# A nanobody at the edge of a strand

The surface this nanobody covers on actinodefensin-associated protein B, from Promicromonosporaceae, has two parts: the exposed edge of a β-strand and a largely hydrophobic hollow between neighbouring helices. The binder's CDR3 loop runs along the first and reaches into the second.

The target, possibly one domain of the full protein: MALRYRLADQVTSTPTPDGGSVLIDVARDRVYALNPTAAALLCTLVEGPGGPIPDIVERIARQDDTQAATWTEHLRTTLLGGRLIQEAGA

The starting nanobody: QVQLQESGGGLVQAGGSLRLSCAASGSTSRIINTDWDRQAPGKQRELVATINRYGSTNYADSVKGRFTISRDNAKNTVYLQMNSLKPEDTAVYYCNAESPINFFISQLYWGQGTQVTVSS

Predicted complex (target, then binder):
Amino acid sequence: MALRYRLADQVTSTPTPDGGSVLIDVARDRVYALNPTAAALLCTLVEGPGGPIPDIVERIARQDDTQAATWTEHLRTTLLGGRLIQEAGA
Amino acid sequence: QVQLQESGGGLVQAGGSLRLSCAASGSTSRIINTDWDRQAPGKQRELVATINRYGSTNYADSVKGRFTISRDNAKNTVYLQMNSLKPEDTAVYYCNAESPINFFISQLYWGQGTQVTVSS
């Protein structure tokens, strides 16, 4: 089953010049930095299946398609566990 | 969690020296990078110096040769030795730390800052 995600209500996201992003959890007073790969993978989680695929993610999949899936799952569980994202349309 | 406390700021004459300290407490063993930034009134915040967990350092061009970043692991403290101070070095100096969670994401920490004022 295809799932989409969104940032948790208390979380804001700001892109950084290197292609990464900064997530701010204002309720917990925490700040996180995502590297460019993580920022791109988060975009795929938010867009869901059929959305645009960032160039970084496409390059990873061309080199090793199991690695792209593994990294996406790792990011998803990390962000869910930290309550930085939540399922959309639940 | 990590708390950062800056100290060592103050008023100093041009040409003088100060040493800033950034004392880290809490879960400090995962810190991989510590930076000093500064912000002068009405100006953008700028990176001054950085030290990584391997001891590699980098400096802004405006402070090279005058400032030295160092770390004492036993005290969980990063220092900024500031020599040959100029009025242009007047700013609030902030310590920042980065602590990775995994390959992709880090938690960032900031201290509250310490004022450095260099009189002519």

Every structure and every effect on binding here is computed rather than measured. Numbering runs sequentially along each chain and follows no antibody scheme. Substitutions are always in the binder, and each variant is built on the running best, which changes only when a variant beats it.

## 1. L108→G

The binder's L108, in CDR3, pairs its backbone with the target's V31 and rests against V31 and A33. Is the L108→G variant predicted to bind worse than the starting design?

Yes, far worse, and no reliable bound arrangement emerges. Glycine removes the hydrophobic side chain and frees the backbone, and either change could undermine the strand pairing.

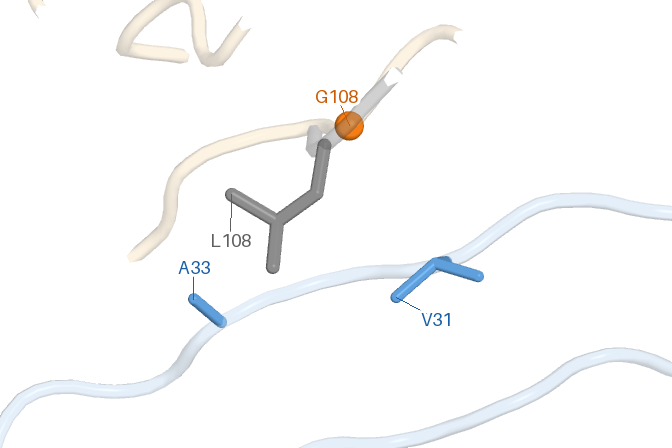
L108→G beside target V31 and A33, with the old side chain gray, the new one orange and target residues blue. Only one of the repeated predictions is pictured each time, with dashes for its possible hydrogen bonds; only those that persist from model to model count as bonds in the text.

## 2. S106→M

In CDR3, S106 makes a backbone hydrogen bond with the target's A33. Should S106→M be avoided?

Yes, predicted binding drops. Methionine keeps the same bond and adds no contact, so the contacts do not explain the loss.

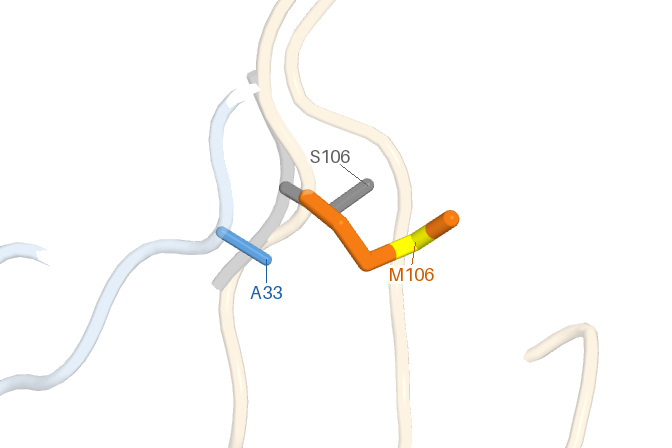
S106→M beside target A33.

## 3. F103→Y and L108→E

The backbone of CDR3's F103 bonds to target N35, while L108 covers target V31 and A33. How does a variant with F103→Y and L108→E fare?

Far worse in the prediction, with no convincing placement. A charge on that nonpolar patch is a plausible cause, but the tyrosine could contribute too.

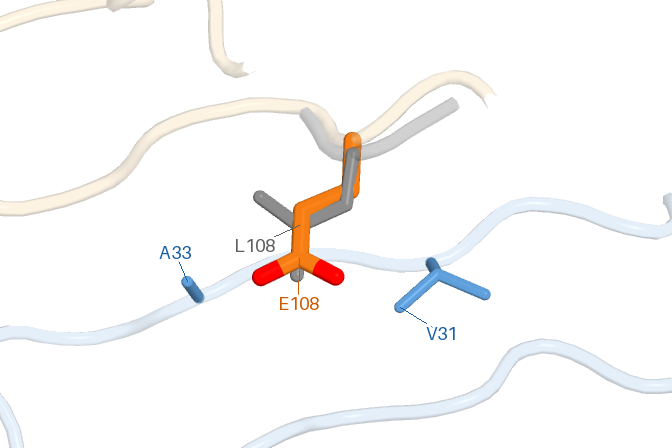
L108→E beside target V31 and A33.

## 4. F104→L and L108→F

F104 bonds to the backbone of target N35 and sits in the hollow among T37, A38, L41, W71 and H74. L108 lies on the target's strand. Would F104→L with L108→F tighten or loosen the modelled grip?

Loosen it. L104 trades target W71 and H74 for L75, the binder's F103 picks up W71, and F108 keeps leucine's partners. This variant alone cannot tell us which substitution is responsible.

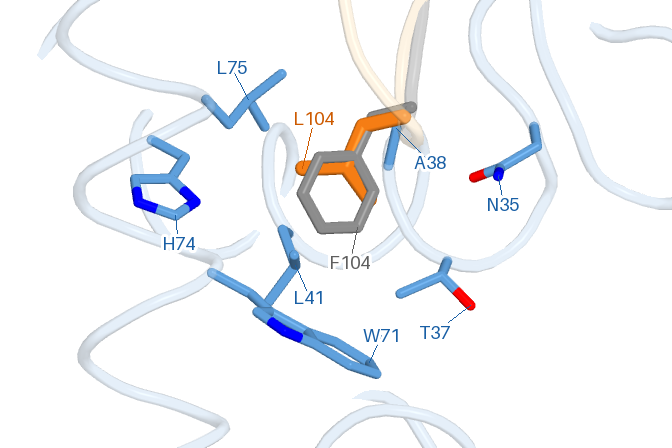
F104→L among target A38, L41, W71, H74 and L75.

## 5. N102→K and L108→H

N102, in CDR3, hydrogen-bonds to the target's helical T78, and L108 touches its V31 and A33. Is the variant with N102→K and L108→H expected to bind worse than the running best?

Yes, much worse, and its position becomes uncertain. Lysine may forfeit the hydrogen bond, and histidine may be too polar for the strand patch.

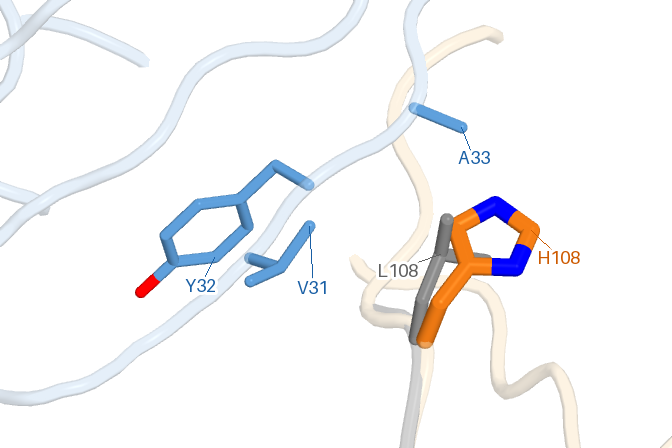
L108→H beside target V31, Y32 and A33.

## 6. F104→Y and I105→T

F104 occupies the hollow, and its neighbour I105 bridges the target's strand (Y32, L34) and helix (T78, L79). Should we avoid combining F104→Y and I105→T?

Yes, computed binding falls steeply, leaving no dependable complex. Both substitutions bring a hydroxyl into hydrophobic surroundings, where shedding water probably costs more than it returns.

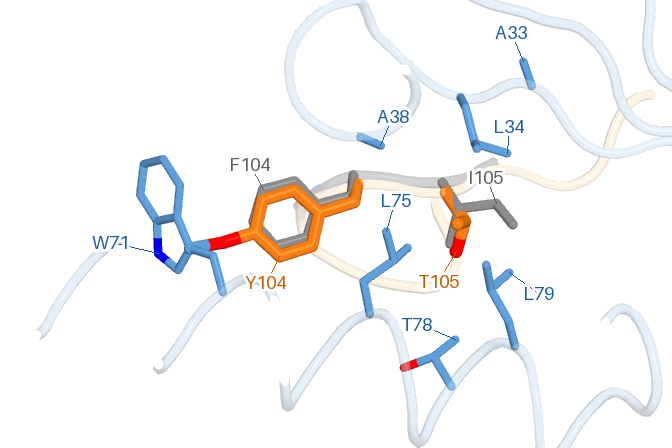
F104→Y and I105→T near target L34, A38, W71, T78 and L79.

## 7. F103→P

F103 holds the target's N35 through its backbone. How does F103→P fare against the running best?

It is predicted to fare worse, and cannot be placed with confidence. Proline restricts the backbone and lacks an amide hydrogen, so it may disturb the loop's shape or bonding.

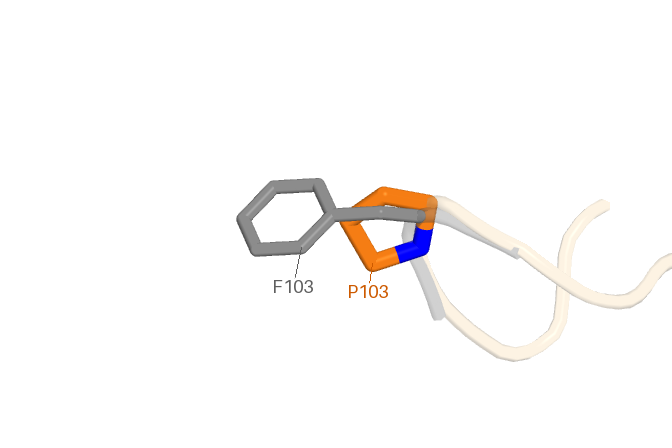
F103→P, with no target residue close enough to be drawn.

## 8. F104→L

Recall that F104 touches target T37, A38, L41, W71 and H74. Would F104→L on its own tighten or loosen the predicted grip?

Tighten it, and this becomes the running best. Leucine keeps the bond to target N35, gives up W71 and H74, and reaches L75, while the binder's F103 settles against W71. The smaller side chain may fit the hollow more comfortably. We can now attribute the fourth variant's loss to L108→F, at least in that sequence.

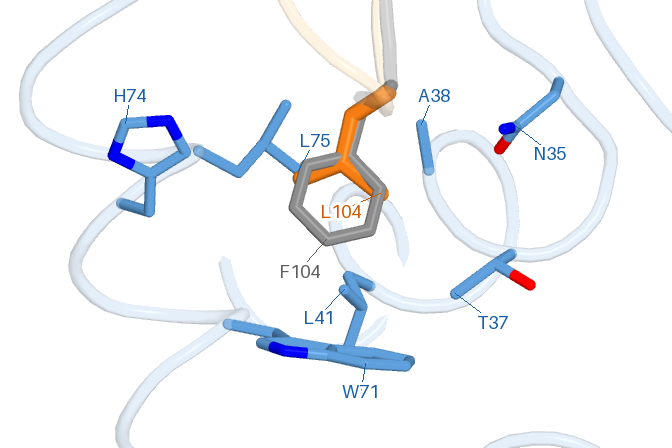
F104→L with target N35, A38, L41, W71, H74 and L75.

## 9. L104→A

The new L104 contacts target T37, A38, L41 and L75. Is L104→A worse at binding in the prediction?

Yes, by a wide margin, and no clear binding mode remains. A lone methyl group probably leaves too much of the hollow empty.

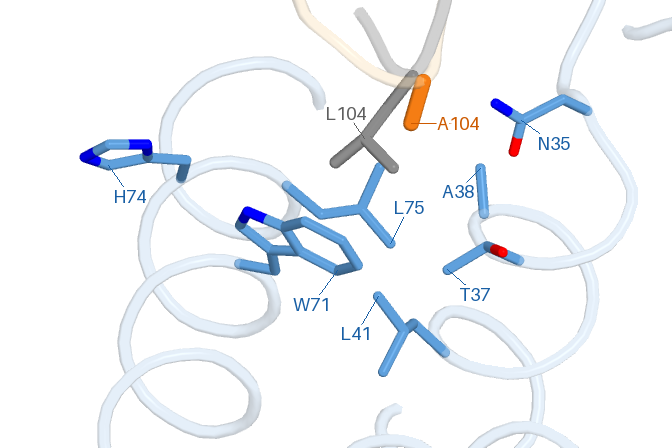
L104→A among target T37, A38, L41 and L75.

## 10. N33→R

The binder's N33 lies in CDR1 and has no consistent contact with the target. Should N33→R be avoided?

No, it boosts predicted binding and joins L104 in the running best. Arginine finds no lasting partner on the target either, so the contacts leave this gain unexplained.

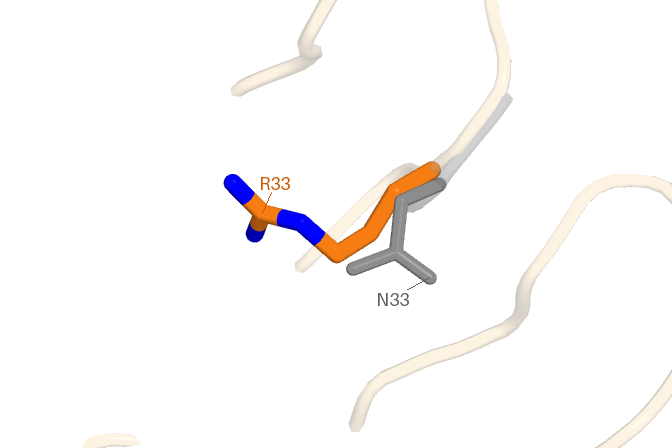
N33→R in the binder, with no target residue near enough to show.

## 11. I101→S, N102→I and Q107→G

In CDR3, I101 and Q107 both lean on target Y32, and N102 bonds to target T78. How does a variant carrying I101→S, N102→I and Q107→G fare?

Far worse by computation, with no trustworthy fit. Two substitutions shrink the side chains around Y32, and the third removes a hydrogen-bonding group. Any of them could matter.

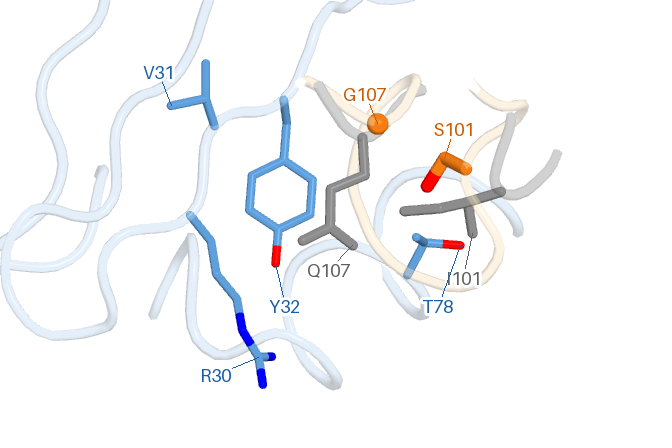
Q107→G and I101→S near target R30, V31, Y32 and T78.

## 12. F103→L, L104→S and L108→Q

F103 now touches target W71, L104 fills the hollow, and L108 covers target V31 and A33. Would F103→L, L104→S and L108→Q together tighten or loosen the modelled grip?

Loosen it greatly, leaving the binder's placement unresolved. Turning two hydrophobic anchors polar is a likely reason, though no substitution is isolated.

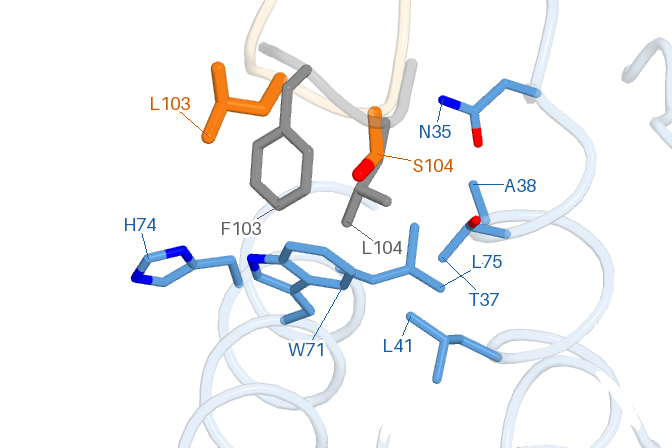
L104→S and F103→L near target N35, A38, L41, W71 and L75.

## 13. Q107→R

Q107 lies against the target's Y32. Is the Q107→R variant expected to bind worse than the running best?

No, they are comparable, and it is not adopted. Arginine keeps Y32 and also touches target R30, which brings two positive charges close. Extra contact and repulsion may roughly cancel.

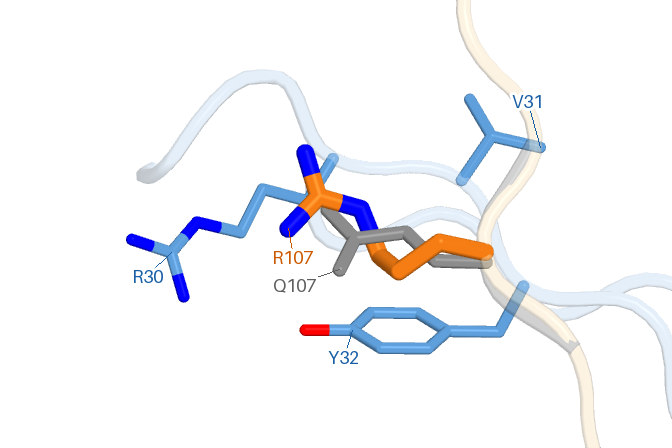
Q107→R beside target R30, V31 and Y32.

## 14. I105→M

In the running best, I105 touches target Y32, L34, L75, T78 and L79. Should I105→M be avoided?

Not necessarily: it is about neutral in the prediction, so isoleucine stays. Methionine keeps all those partners except L75, which suggests that the site accepts more than one hydrophobic shape.

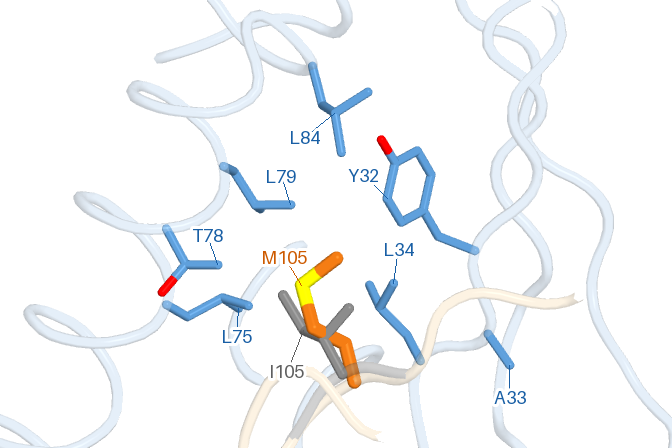
I105→M among target Y32, L34, L75, T78 and L79.

## 15. P100→L and Q107→R

P100, in CDR3, makes no regular contact with the target, while Q107 meets its Y32. How does P100→L with Q107→R fare?

It is predicted to fare better, and both are carried forward. L100 has no steady partner, R107 touches target R30 and Y32, and I105 loses target L75, T78 and L79. Since Q107→R alone is neutral, P100→L seems to matter, by itself or with the arginine. The contacts do not explain the gain, though removing proline may let the loop relax.

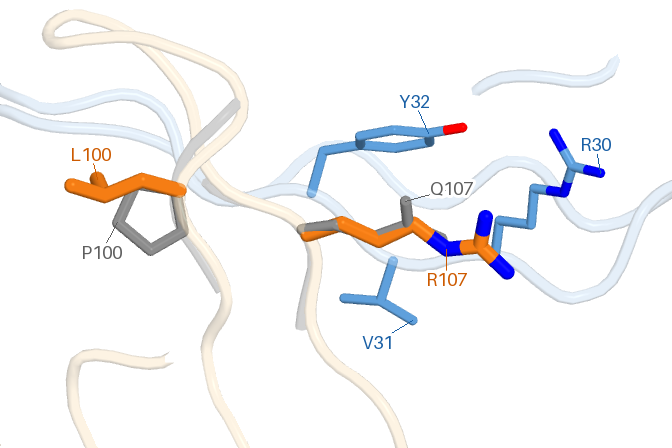
Q107→R and P100→L, shown with target R30, V31 and Y32.

## 16. L104→A and I105→V

L104 reaches target T37, A38, L41 and L75, and I105 now rests on target Y32 and L34. Would L104→A with I105→V tighten or loosen the computed grip?

Loosen it. A104 keeps the backbone bond to target N35 but otherwise touches only A38, while V105 meets target L34 and T78. Given the ninth variant, the underfilled hollow is the likelier cause.

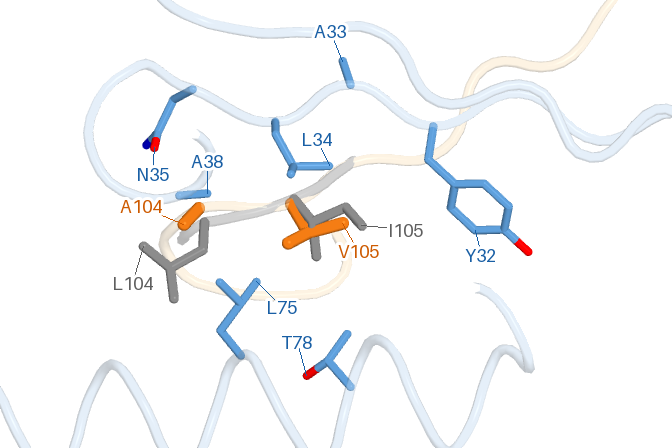
L104→A and I105→V near target L34, N35, A38 and T78.

## 17. S106→L

S106 still pairs with the backbone of target A33. Is S106→L predicted to bind worse than the running best?

Yes, far worse, with no well-defined complex. As methionine also loses ground here, bulk at this position may interfere with how the loop lies along the strand.

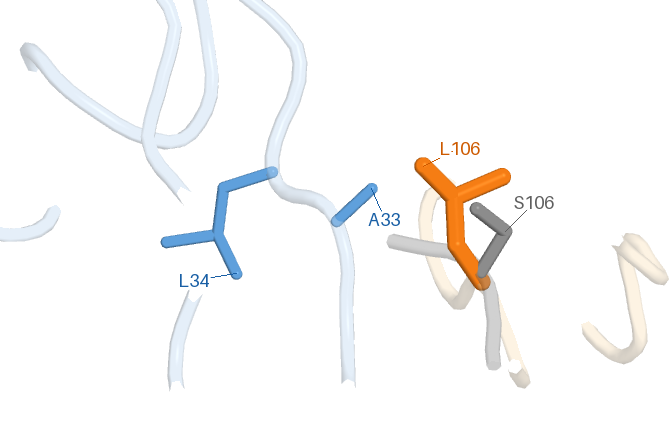
S106→L beside target A33 and L34.

## 18. R53→K, I105→V and L108→F

R53, in CDR2, has no persistent target contact. I105 touches target Y32 and L34, and L108 now touches only target V31. Should the combination of R53→K, I105→V and L108→F be avoided?

No, it raises predicted binding, and all three enter the running best. K53 gains no stable partner, V105 adds target T78, and F108 spreads across target V31, Y32 and A33. Broader packing may help, but no single substitution earns the credit. L108→F is costly in the fourth variant, so its value may depend on the surrounding sequence.

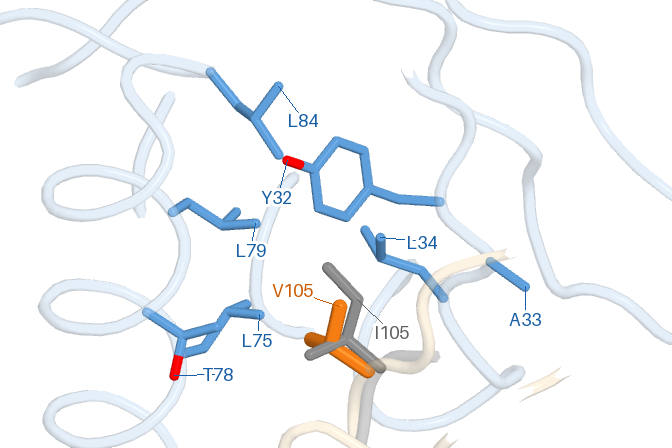
I105→V among target Y32, L34, L75, T78 and L79.

## 19. F108→V

F108 covers the target's V31, Y32 and A33. How does F108→V fare in the prediction?

It fares worse. Valine keeps the backbone bond and the contact with V31 but loses the other two partners, probably because it is too short to span the patch.

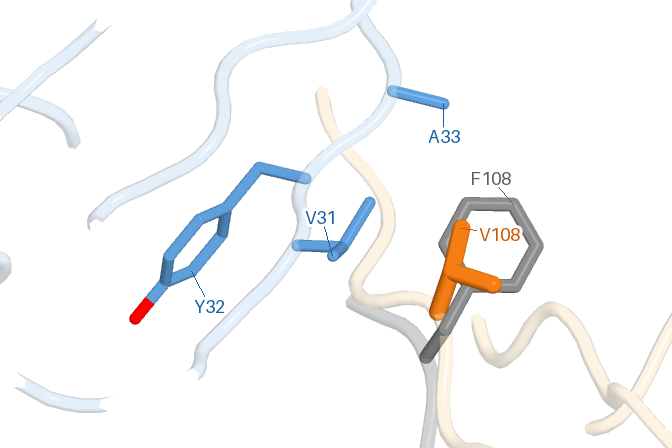
F108→V beside target V31, Y32 and A33.

## What this target wants

The best design overall is the eighteenth variant, predicted to bind far better than the start and with a confidently modelled interface. It carries N33→R, R53→K, P100→L, F104→L, I105→V, Q107→R and L108→F.

Its sequence: QVQLQESGGGLVQAGGSLRLSCAASGSTSRIIRTDWDRQAPGKQRELVATINKYGSTNYADSVKGRFTISRDNAKNTVYLQMNSLKPEDTAVYYCNAESLINFLVSRFYWGQGTQVTVSS

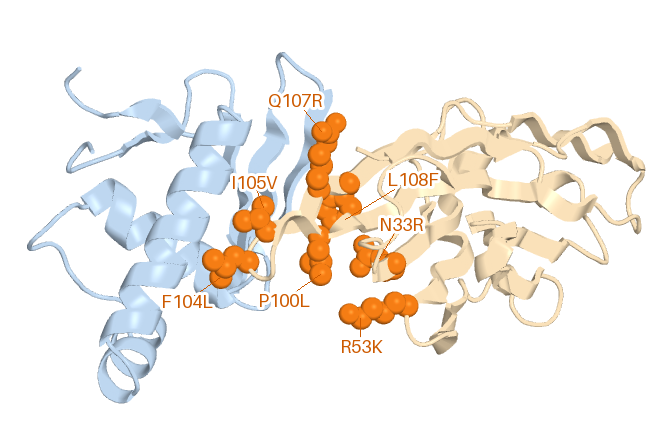
The final complex, with the target pale blue, the binder pale orange and side chains that differ from the start as orange spheres.

The predictions favor a CDR3 that pairs with the target backbone to backbone, binder positions 104, 106 and 108 bonding to target N35, A33 and V31. On that frame they favor leucine at 104 for the hollow, a medium-sized hydrophobic side chain at 105, the small serine at 106, and a large hydrophobic one at 108, leucine or phenylalanine according to context.

Around this core, binder I101 and R107 rest on target Y32, binder N102 bonds to target T78, binder F103 covers target W71, and the framework's W110 meets target V31. Arginine at binder position 33 is also favored, as is leucine at 100 alongside R107, although neither 33 nor 100 holds the target directly.

The predictions argue against alanine at 104, glycine or valine at 108, proline at 103 and bulk at 106. Polar or charged side chains at 104, 105 and 108 also look unfavorable, though that evidence comes entirely from variants with several substitutions.